# Editing a minibinder against a MaoC family dehydratase

The starting design is an 80-residue minibinder that lays its helices and one strand against a MaoC family dehydratase from an Acidimicrobiaceae bacterium.

Target: MSVAVLRETLERARSLIGRRYIPGESKGISEITEFFAQDWSRGLEQFADHYHDTEAAAALGLGTIRVPPSFVTLVARGPSYDVIGIPEELVTLHGESEFEFFADLEVGDTITAEAQIVEVTEKESERLGPMGVVITVNEYRNQRGTVVAVHRWTSLMYSSAEAISRL

Starting binder: MPIYKVTVTTEDGEEVYYFTEEEVEELARRAARALYAYDPRAEALRREDRDAERVEDILLFIEFDHVPDAPFRVTIRRLG

This is the structural model for those sequences.
């Protein structure tokens, strides 16, 4: 039963490989405003003047304040478990994330995201039993169609009941 | 004990950082303060996707001291 739930879930994930979808919004933000960029910088405790003061940024040749690259995560996140339909019997874990940042973000940009599952495999853990490995790619684009960032998310999943049975 | 390894790759090379569970929890508290400043729904969203929030929290590290200009790459790997 427990391994069958994992296998069924992985078959569902495999059927979605290559199917592009719009990931759920992370914080409901698509436009980068000066207010949101500044507030995000403040929460990161990034206090360098060019993140907060347009005159300081202009002295460095910037048009507006600098935007932290992690701002893309406010638009959308890694894998959407809703698309797969993860049963409560399965535990999910973050295995690995890779972000590639190809272009700087700017105040005034509108960022959109598009995602797809690109890989589904299995592996074995002595402690946890069979494990699913699901890799999702999120592509972030600005209003000009430029890919500004790509996030590759590796999810791990296993049956809690199977893991308990191995204690 | 570290639970995450972070690698930042720029044209100048690699820098590697390690985070403990407690350090990630502190980053999460800092990120929550930022999120609450402009999105009152942030607490509910954070509770629904803890692993995603941990990834976001770790990204905060690369932005505390030095933020690379694009292009660059960040890899965040869970160790245990």
């Amino acid at each position: 039963m427990s391994v069958a739930v994992l296998r069924e879930t992985l078959e569902r994930a495999r059927s979605l490989i290559g199917r592009r979808y719009i990931p759920g919004e992370s914080k409901g933000i698509s436009e980068i405003t000066e207010f949101f960029a500044q507030d995000w910088s403040r929460g990161l405790e990034q206090f360098a003047d060019h993140y907060h003061d347009t005159e300081a940024a202009a002295a460095l040749g910037l048009g507006t304040i600098r935007v932290p690259p992690s701002f893309v995560t406010l638009v959308a996140r890694g894998p959407s478990y809703d698309v797969i339909g993860i049963p409560e019997e399965l535990v999910t874990l973050h295995g690995e994330s890779e972000f590639e940042f190809f272009a700087d973000l700017e105040v005034g940009d509108t960022i959109t995201a598009e995602a797809q599952i690109v890989e589904v495999t299995e592996k074995e853990s002595e402690r946890l039993g069979p494990m699913g490995v699901v890799i999702t790619v999120n592509e972030y684009r600005n209003q000009r169609g430029t890919v500004v960032a790509v996030h590759r998310w590796t999810s791990l999943m296993y049956s809690s009941a199977e893991a308990i049975s191995r204690l | 004990m570290p639970i995450y390894k972070v690698t930042v790759t720029t044209e100048d090379g690699e820098e590697v950082y390690y985070f403990t569970e407690e350090e990630v929890e502190e980053l999460a508290r800092r990120a929550a303060r930022a999120l609450y400043a402009y999105d009152p729904r942030a607490e509910a969203l954070r509770r629904e996707d803890r692993d995603a929030e941990r990834v976001e929290d770790i990204l905060l590290f690369i932005e505390f001291d030095h933020v690379p200009d694009a292009p660059f790459r960040v890899t965040i790997r869970r160790l245990g």

The binder's third strand pairs, backbone to backbone, with the target strand from G95 to F101. Its third helix covers target L44, S70, F99 and W153, while its first helix meets target W40 and E45.

All structures and binding outcomes here are computed, not measured. Each design is compared with the parent sequence, the best one so far.

## L59I+P71V

Problem: Does L59I+P71V bring stronger predicted binding than the parent sequence?

Solution: No, predicted binding weakens greatly. In the third helix, I59 keeps target F99 but loses S70. Loop residue V71 settles against target F102, yet the binder shifts and sheds contacts elsewhere. Either edit could be responsible.

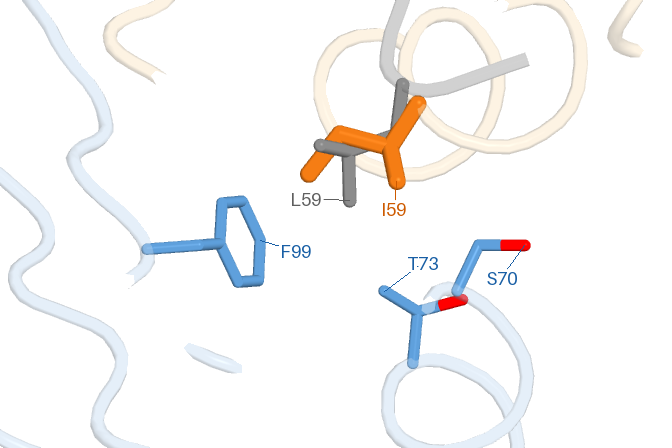
L59I beside target S70, T73 and F99, with the old side chain gray, the new one orange and target residues blue. Throughout, dashed lines are the polar contacts of just the one model drawn; the description keeps to bonds found in a majority of the models.

## I3T+V67F

Problem: Is I3T+V67F expected to bind less or more avidly?

Solution: About equally avidly. Binder position 3 has no lasting contact either way. In the loop, F67 keeps target Y51, P69 and the backbone hydrogen bond to R66, so extra bulk seems to add little.

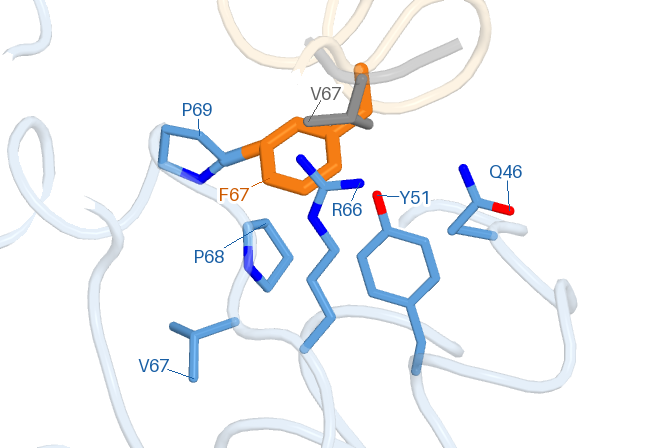
V67F beside target Y51, R66, P68 and P69.

## E56H+E63Y

Problem: E56H+E63Y would impair predicted recognition. True?

Solution: Not true; predicted recognition stays steady. In the third helix, H56 loses the salt bridge to target R77. Y63 trades hydrogen bonds with target S70 for packing against P69, S70 and F101, which may compensate.

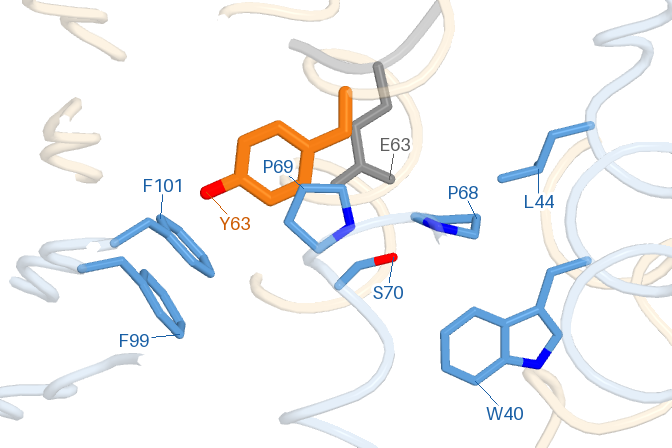
E63Y beside target P69, S70 and F101.

## D39F+V55A

Problem: How does D39F+V55A bind in the model?

Solution: Much as the parent sequence does. The binder's loop residue F39 gains target I29 and F36, while A55 gives up valine's hold on target H94, F99 and W153. A hydrophobic gain may offset a hydrophobic loss.

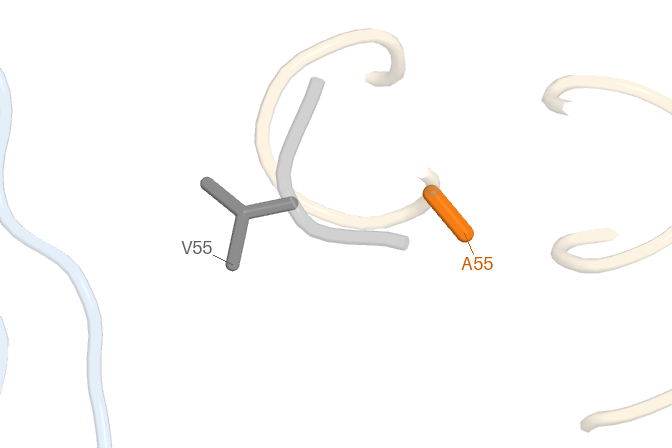
V55A, with the old binder laid onto the new pose and no target residue close enough to draw.

## I3V+A52P

Problem: Does I3V+A52P strengthen predicted binding?

Solution: No, predicted binding weakens. Binder position 3 remains out of contact, but P52 loses alanine's packing against target W153, and the binder moves. Proline may distort the third helix, though the edits are not separated.

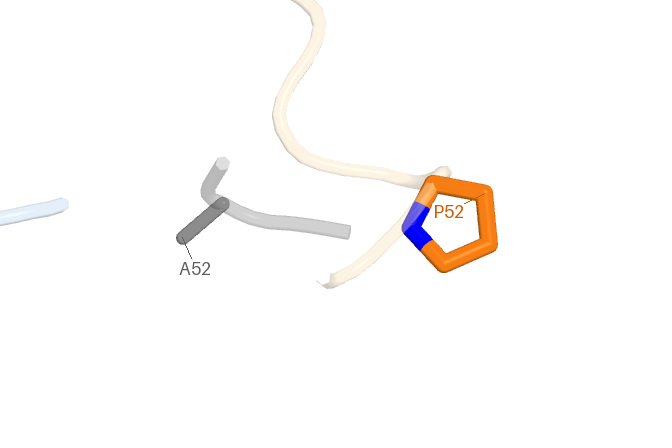
A52P, with the old binder laid onto the new pose and no target residue within drawing range.

## Y4F+L35F

Problem: Should Y4F+L35F bind less or more avidly?

Solution: About equally, the model says. On the first strand, F4 only grazes target H94, where tyrosine packed. In the first helix, F35 meets target K27 and W40 just as leucine did.

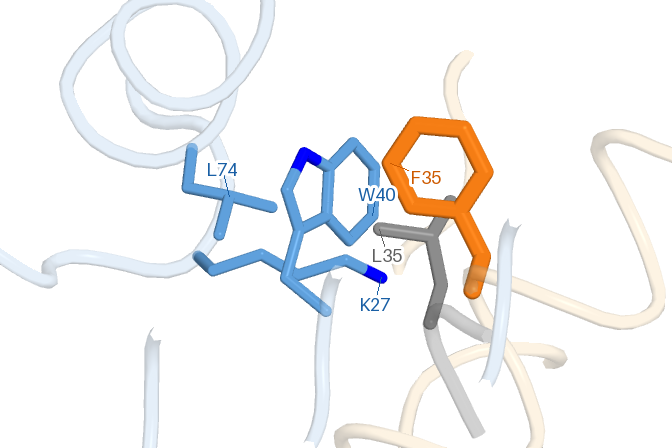
L35F beside target K27, W40 and L74.

## F64R+V67D

Problem: F64R+V67D would impair predicted recognition. True?

Solution: Not true; predicted recognition improves, and this becomes the parent sequence. In the third helix, R64 lies against target E45, where phenylalanine touched L44. Loop residue D67 replaces valine's largely nonpolar contacts with hydrogen bonds to target H50 and Y51 and a salt bridge to R66. Both charges plausibly suit their oppositely charged neighbours, so the credit is shared.

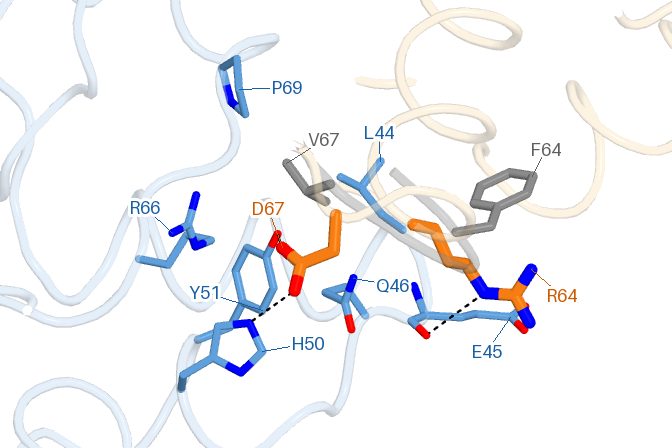
V67D and F64R beside target E45, H50, Y51 and R66.

## E56V+R77K

Problem: How does E56V+R77K compare in predicted binding?

Solution: It about matches the parent sequence. V56 exchanges its salt bridge with target R77 for packing against that residue and W40. On the binder's third strand, K77 stays positive but merely brushes target E96, which arginine lay against.

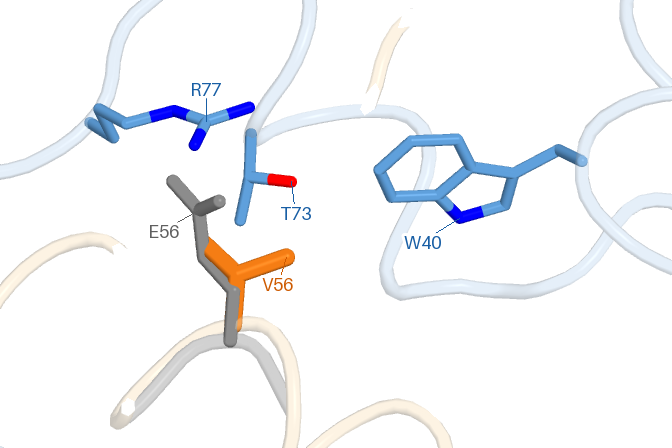
E56V beside target W40, T73 and R77.

## L35Y+E53S

Problem: Does L35Y+E53S bring stronger predicted binding?

Solution: Yes, stronger binding is predicted, and both edits are carried forward. Y35 packs against target W40 and L74, where leucine most recently met F36 and D39. In the third helix, S53 swaps a salt bridge to target R77 for a hydrogen bond. Binder Y38 also gains target I29 and F36. Better packing along the first helix may help, but neither edit is tested alone.

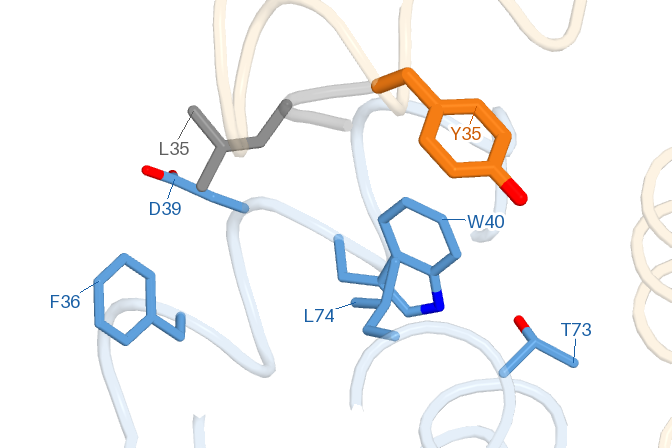
L35Y beside target F36, D39, W40 and L74.

## A34L+R73K

Problem: Is A34L+R73K predicted to bind less or more avidly?

Solution: About equally avidly. In the first helix, L34 touches target W40, G43 and L44, as alanine did. On the third strand, K73 preserves arginine's salt bridge to target E98.

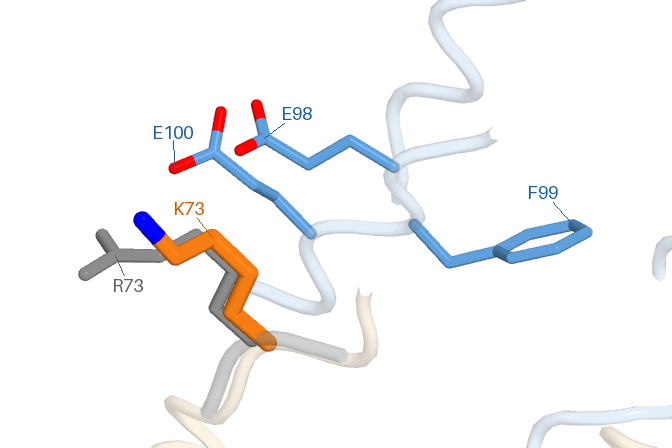
R73K beside target E98 and E100.

## L27Q+A34L

Problem: L27Q+A34L would impair predicted recognition. True?

Solution: True, predicted recognition suffers. L34 again keeps alanine's partners, and binder position 27 has no stable target contact before or after. Because A34L was tolerated alongside R73K, suspicion falls on L27Q, perhaps through the first helix's own packing. The edited residues' contacts do not explain the loss.

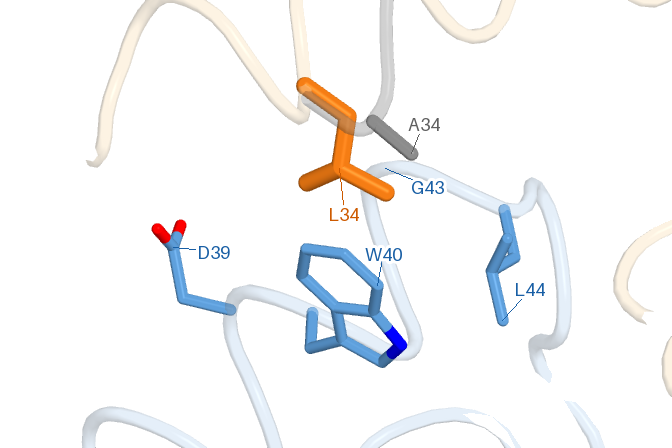
A34L beside target W40, G43 and L44.

## E63P+T75N

Problem: How does E63P+T75N bind in the model?

Solution: More weakly than the parent sequence. P63 loses all of glutamate's contacts with target P68, P69 and S70, and the binder shifts, although N75 adds hydrogen bonds to target E96 and E98. Tyrosine was tolerated at 63 without glutamate's hydrogen bonds, so lost packing or a disturbed helix seems the likelier cause.

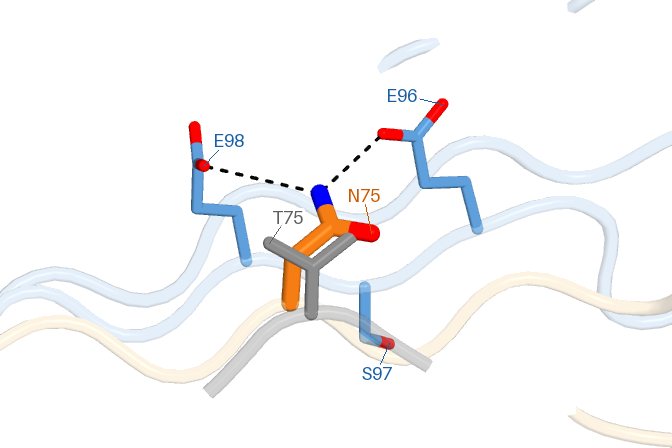
T75N beside target E96, S97 and E98.

## A70P+R73K

Problem: Does A70P+R73K strengthen predicted binding?

Solution: No; it about matches the parent sequence. Loop residue P70 extends alanine's contact with target A103 to F102 and D104, without evident benefit. K73 again keeps the bridge to target E98.

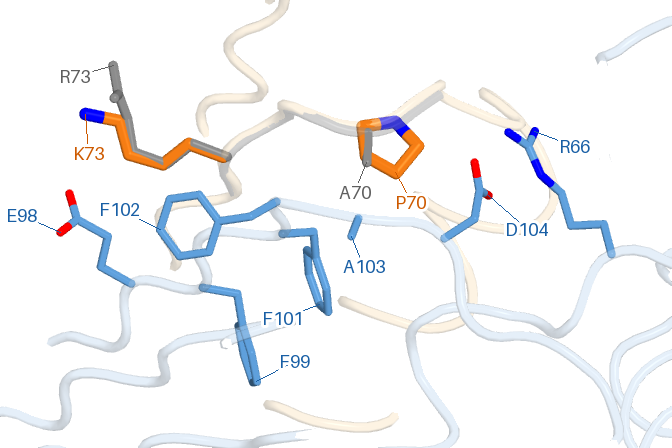
A70P and R73K beside target E98, F102, A103 and D104.

## Y4T+P71V

Problem: Should Y4T+P71V bind less or more avidly?

Solution: Far less avidly, by prediction. T4 loses tyrosine's faint contact with target H94, and V71, like proline, only skims target F101. Binder D67, however, loses its hydrogen bonds to target H50 and Y51. Both designs containing P71V fall sharply, suggesting that proline shapes this loop, though the edit never appears alone.

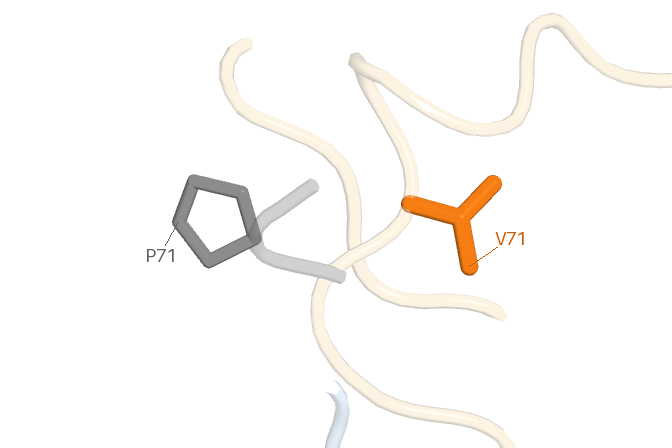
P71V, with the old binder laid onto the new pose and no target residue near enough to show.

## R73K+T75I

Problem: R73K+T75I would impair predicted recognition. True?

Solution: Not true; predicted recognition holds steady. K73 still lies against target E98 and E100, now without a salt bridge, and I75 adds target E98 to threonine's contact with E96. The strand's backbone pairing may matter more than these side chains.

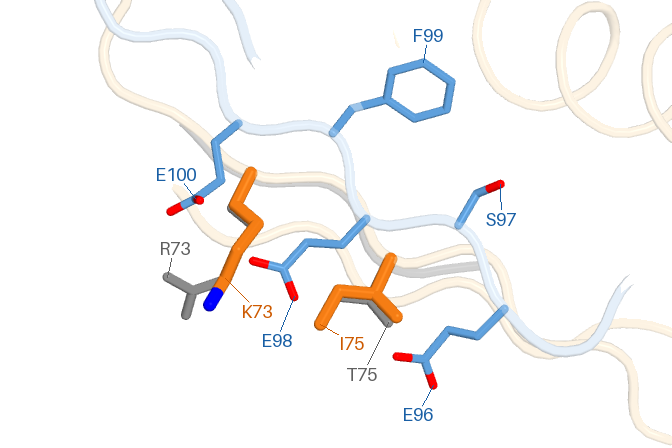
R73K and T75I beside target E96, E98 and E100.

## R30W+P68A

Problem: How does R30W+P68A compare in predicted binding?

Solution: It binds about as the parent sequence does. In the first helix, W30 replaces a salt bridge to target E45 with packing against L44 and E45, perhaps an even trade. Loop residue A68 loses the backbone hydrogen bond to target R66.

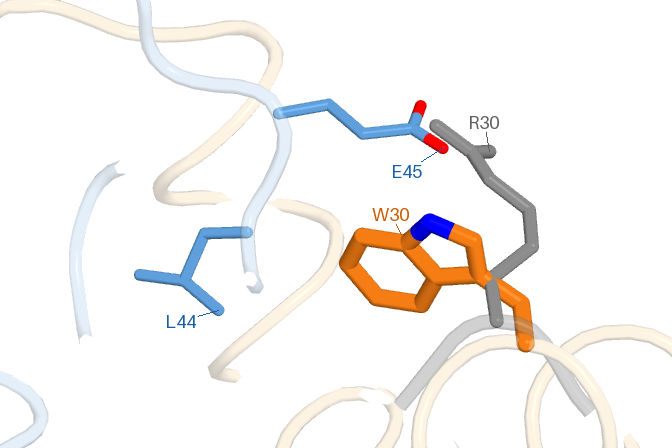
R30W beside target L44 and E45.

## R64F+D67V

Problem: Does R64F+D67V bring stronger predicted binding?

Solution: No, predicted binding weakens greatly. Restoring the starting residues removes binder R64's salt bridge to target E45 and its hydrogen bonds to the L44 and E45 backbone. Binder D67's bonds to target H50 and Y51 and its salt bridge to R66 go too. This supports the charged pair without separating its members.

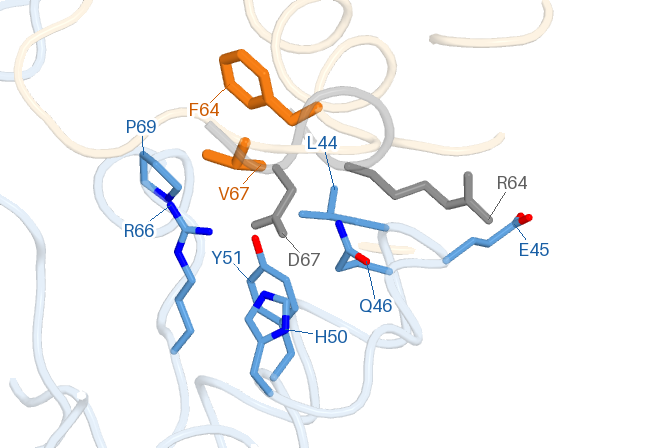
D67V and R64F beside target E45, H50, Y51 and R66.

## Y4N+R77L

Problem: Is Y4N+R77L expected to bind less or more avidly?

Solution: Less avidly. N4 loses tyrosine's light touch on target H94, and L77 still meets target E96 but cannot form arginine's salt bridge. Phenylalanine at 4 and lysine at 77 were tolerated, so losing either the ring or the charge could explain this.

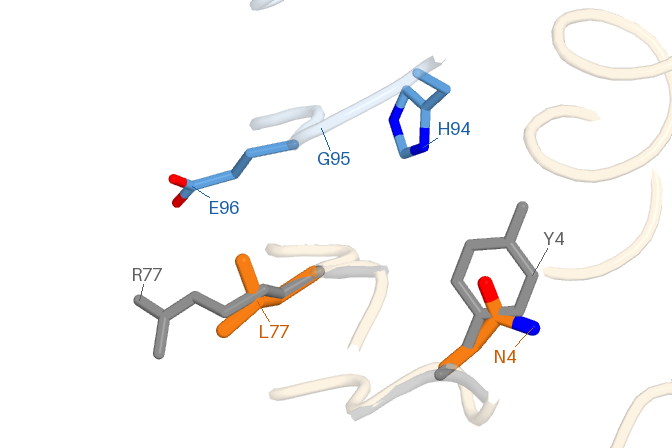
R77L and Y4N beside target H94, G95 and E96.

## What the target wants from a binder

The best design carries L35Y+E53S+F64R+V67D. Its modelled interface is confident, and it is predicted to bind far better than the start.

Final binder: MPIYKVTVTTEDGEEVYYFTEEEVEELARRAARAYYAYDPRAEALRREDRDASRVEDILLFIERDHDPDAPFRVTIRRLG

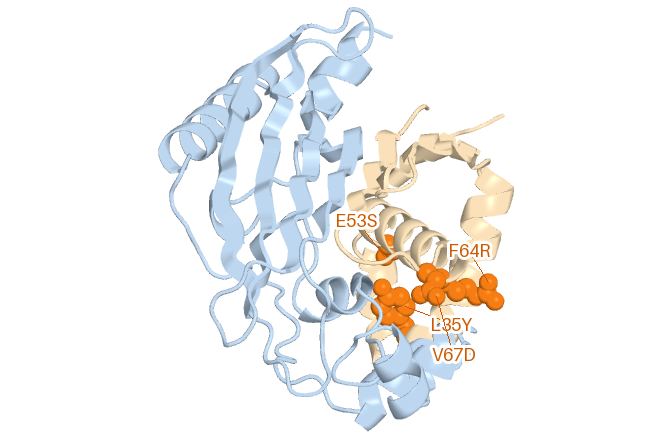
The final complex, with the target pale blue, the binder pale orange and side chains that differ from the start as orange spheres.

The predictions favor a binder strand paired with target G95 to F101, beside hydrophobic helix residues: binder V55 and L59 against target F99, and L60 against target W40 and L44. They favor arginine at binder position 64, facing target E45, together with aspartate at 67, facing target H50, Y51 and R66. They also favor tyrosine at 35, against target W40 and L74, combined with serine at 53 near target R77.

Binder positions 30, 56, 70, 73 and 75 appear more forgiving. With the caution that every edit came paired, the predictions favor keeping binder P71, L27, an aromatic ring at 4 and a positive charge at 77. They disfavor proline at 52 or 63 and a return to hydrophobic residues at both 64 and 67.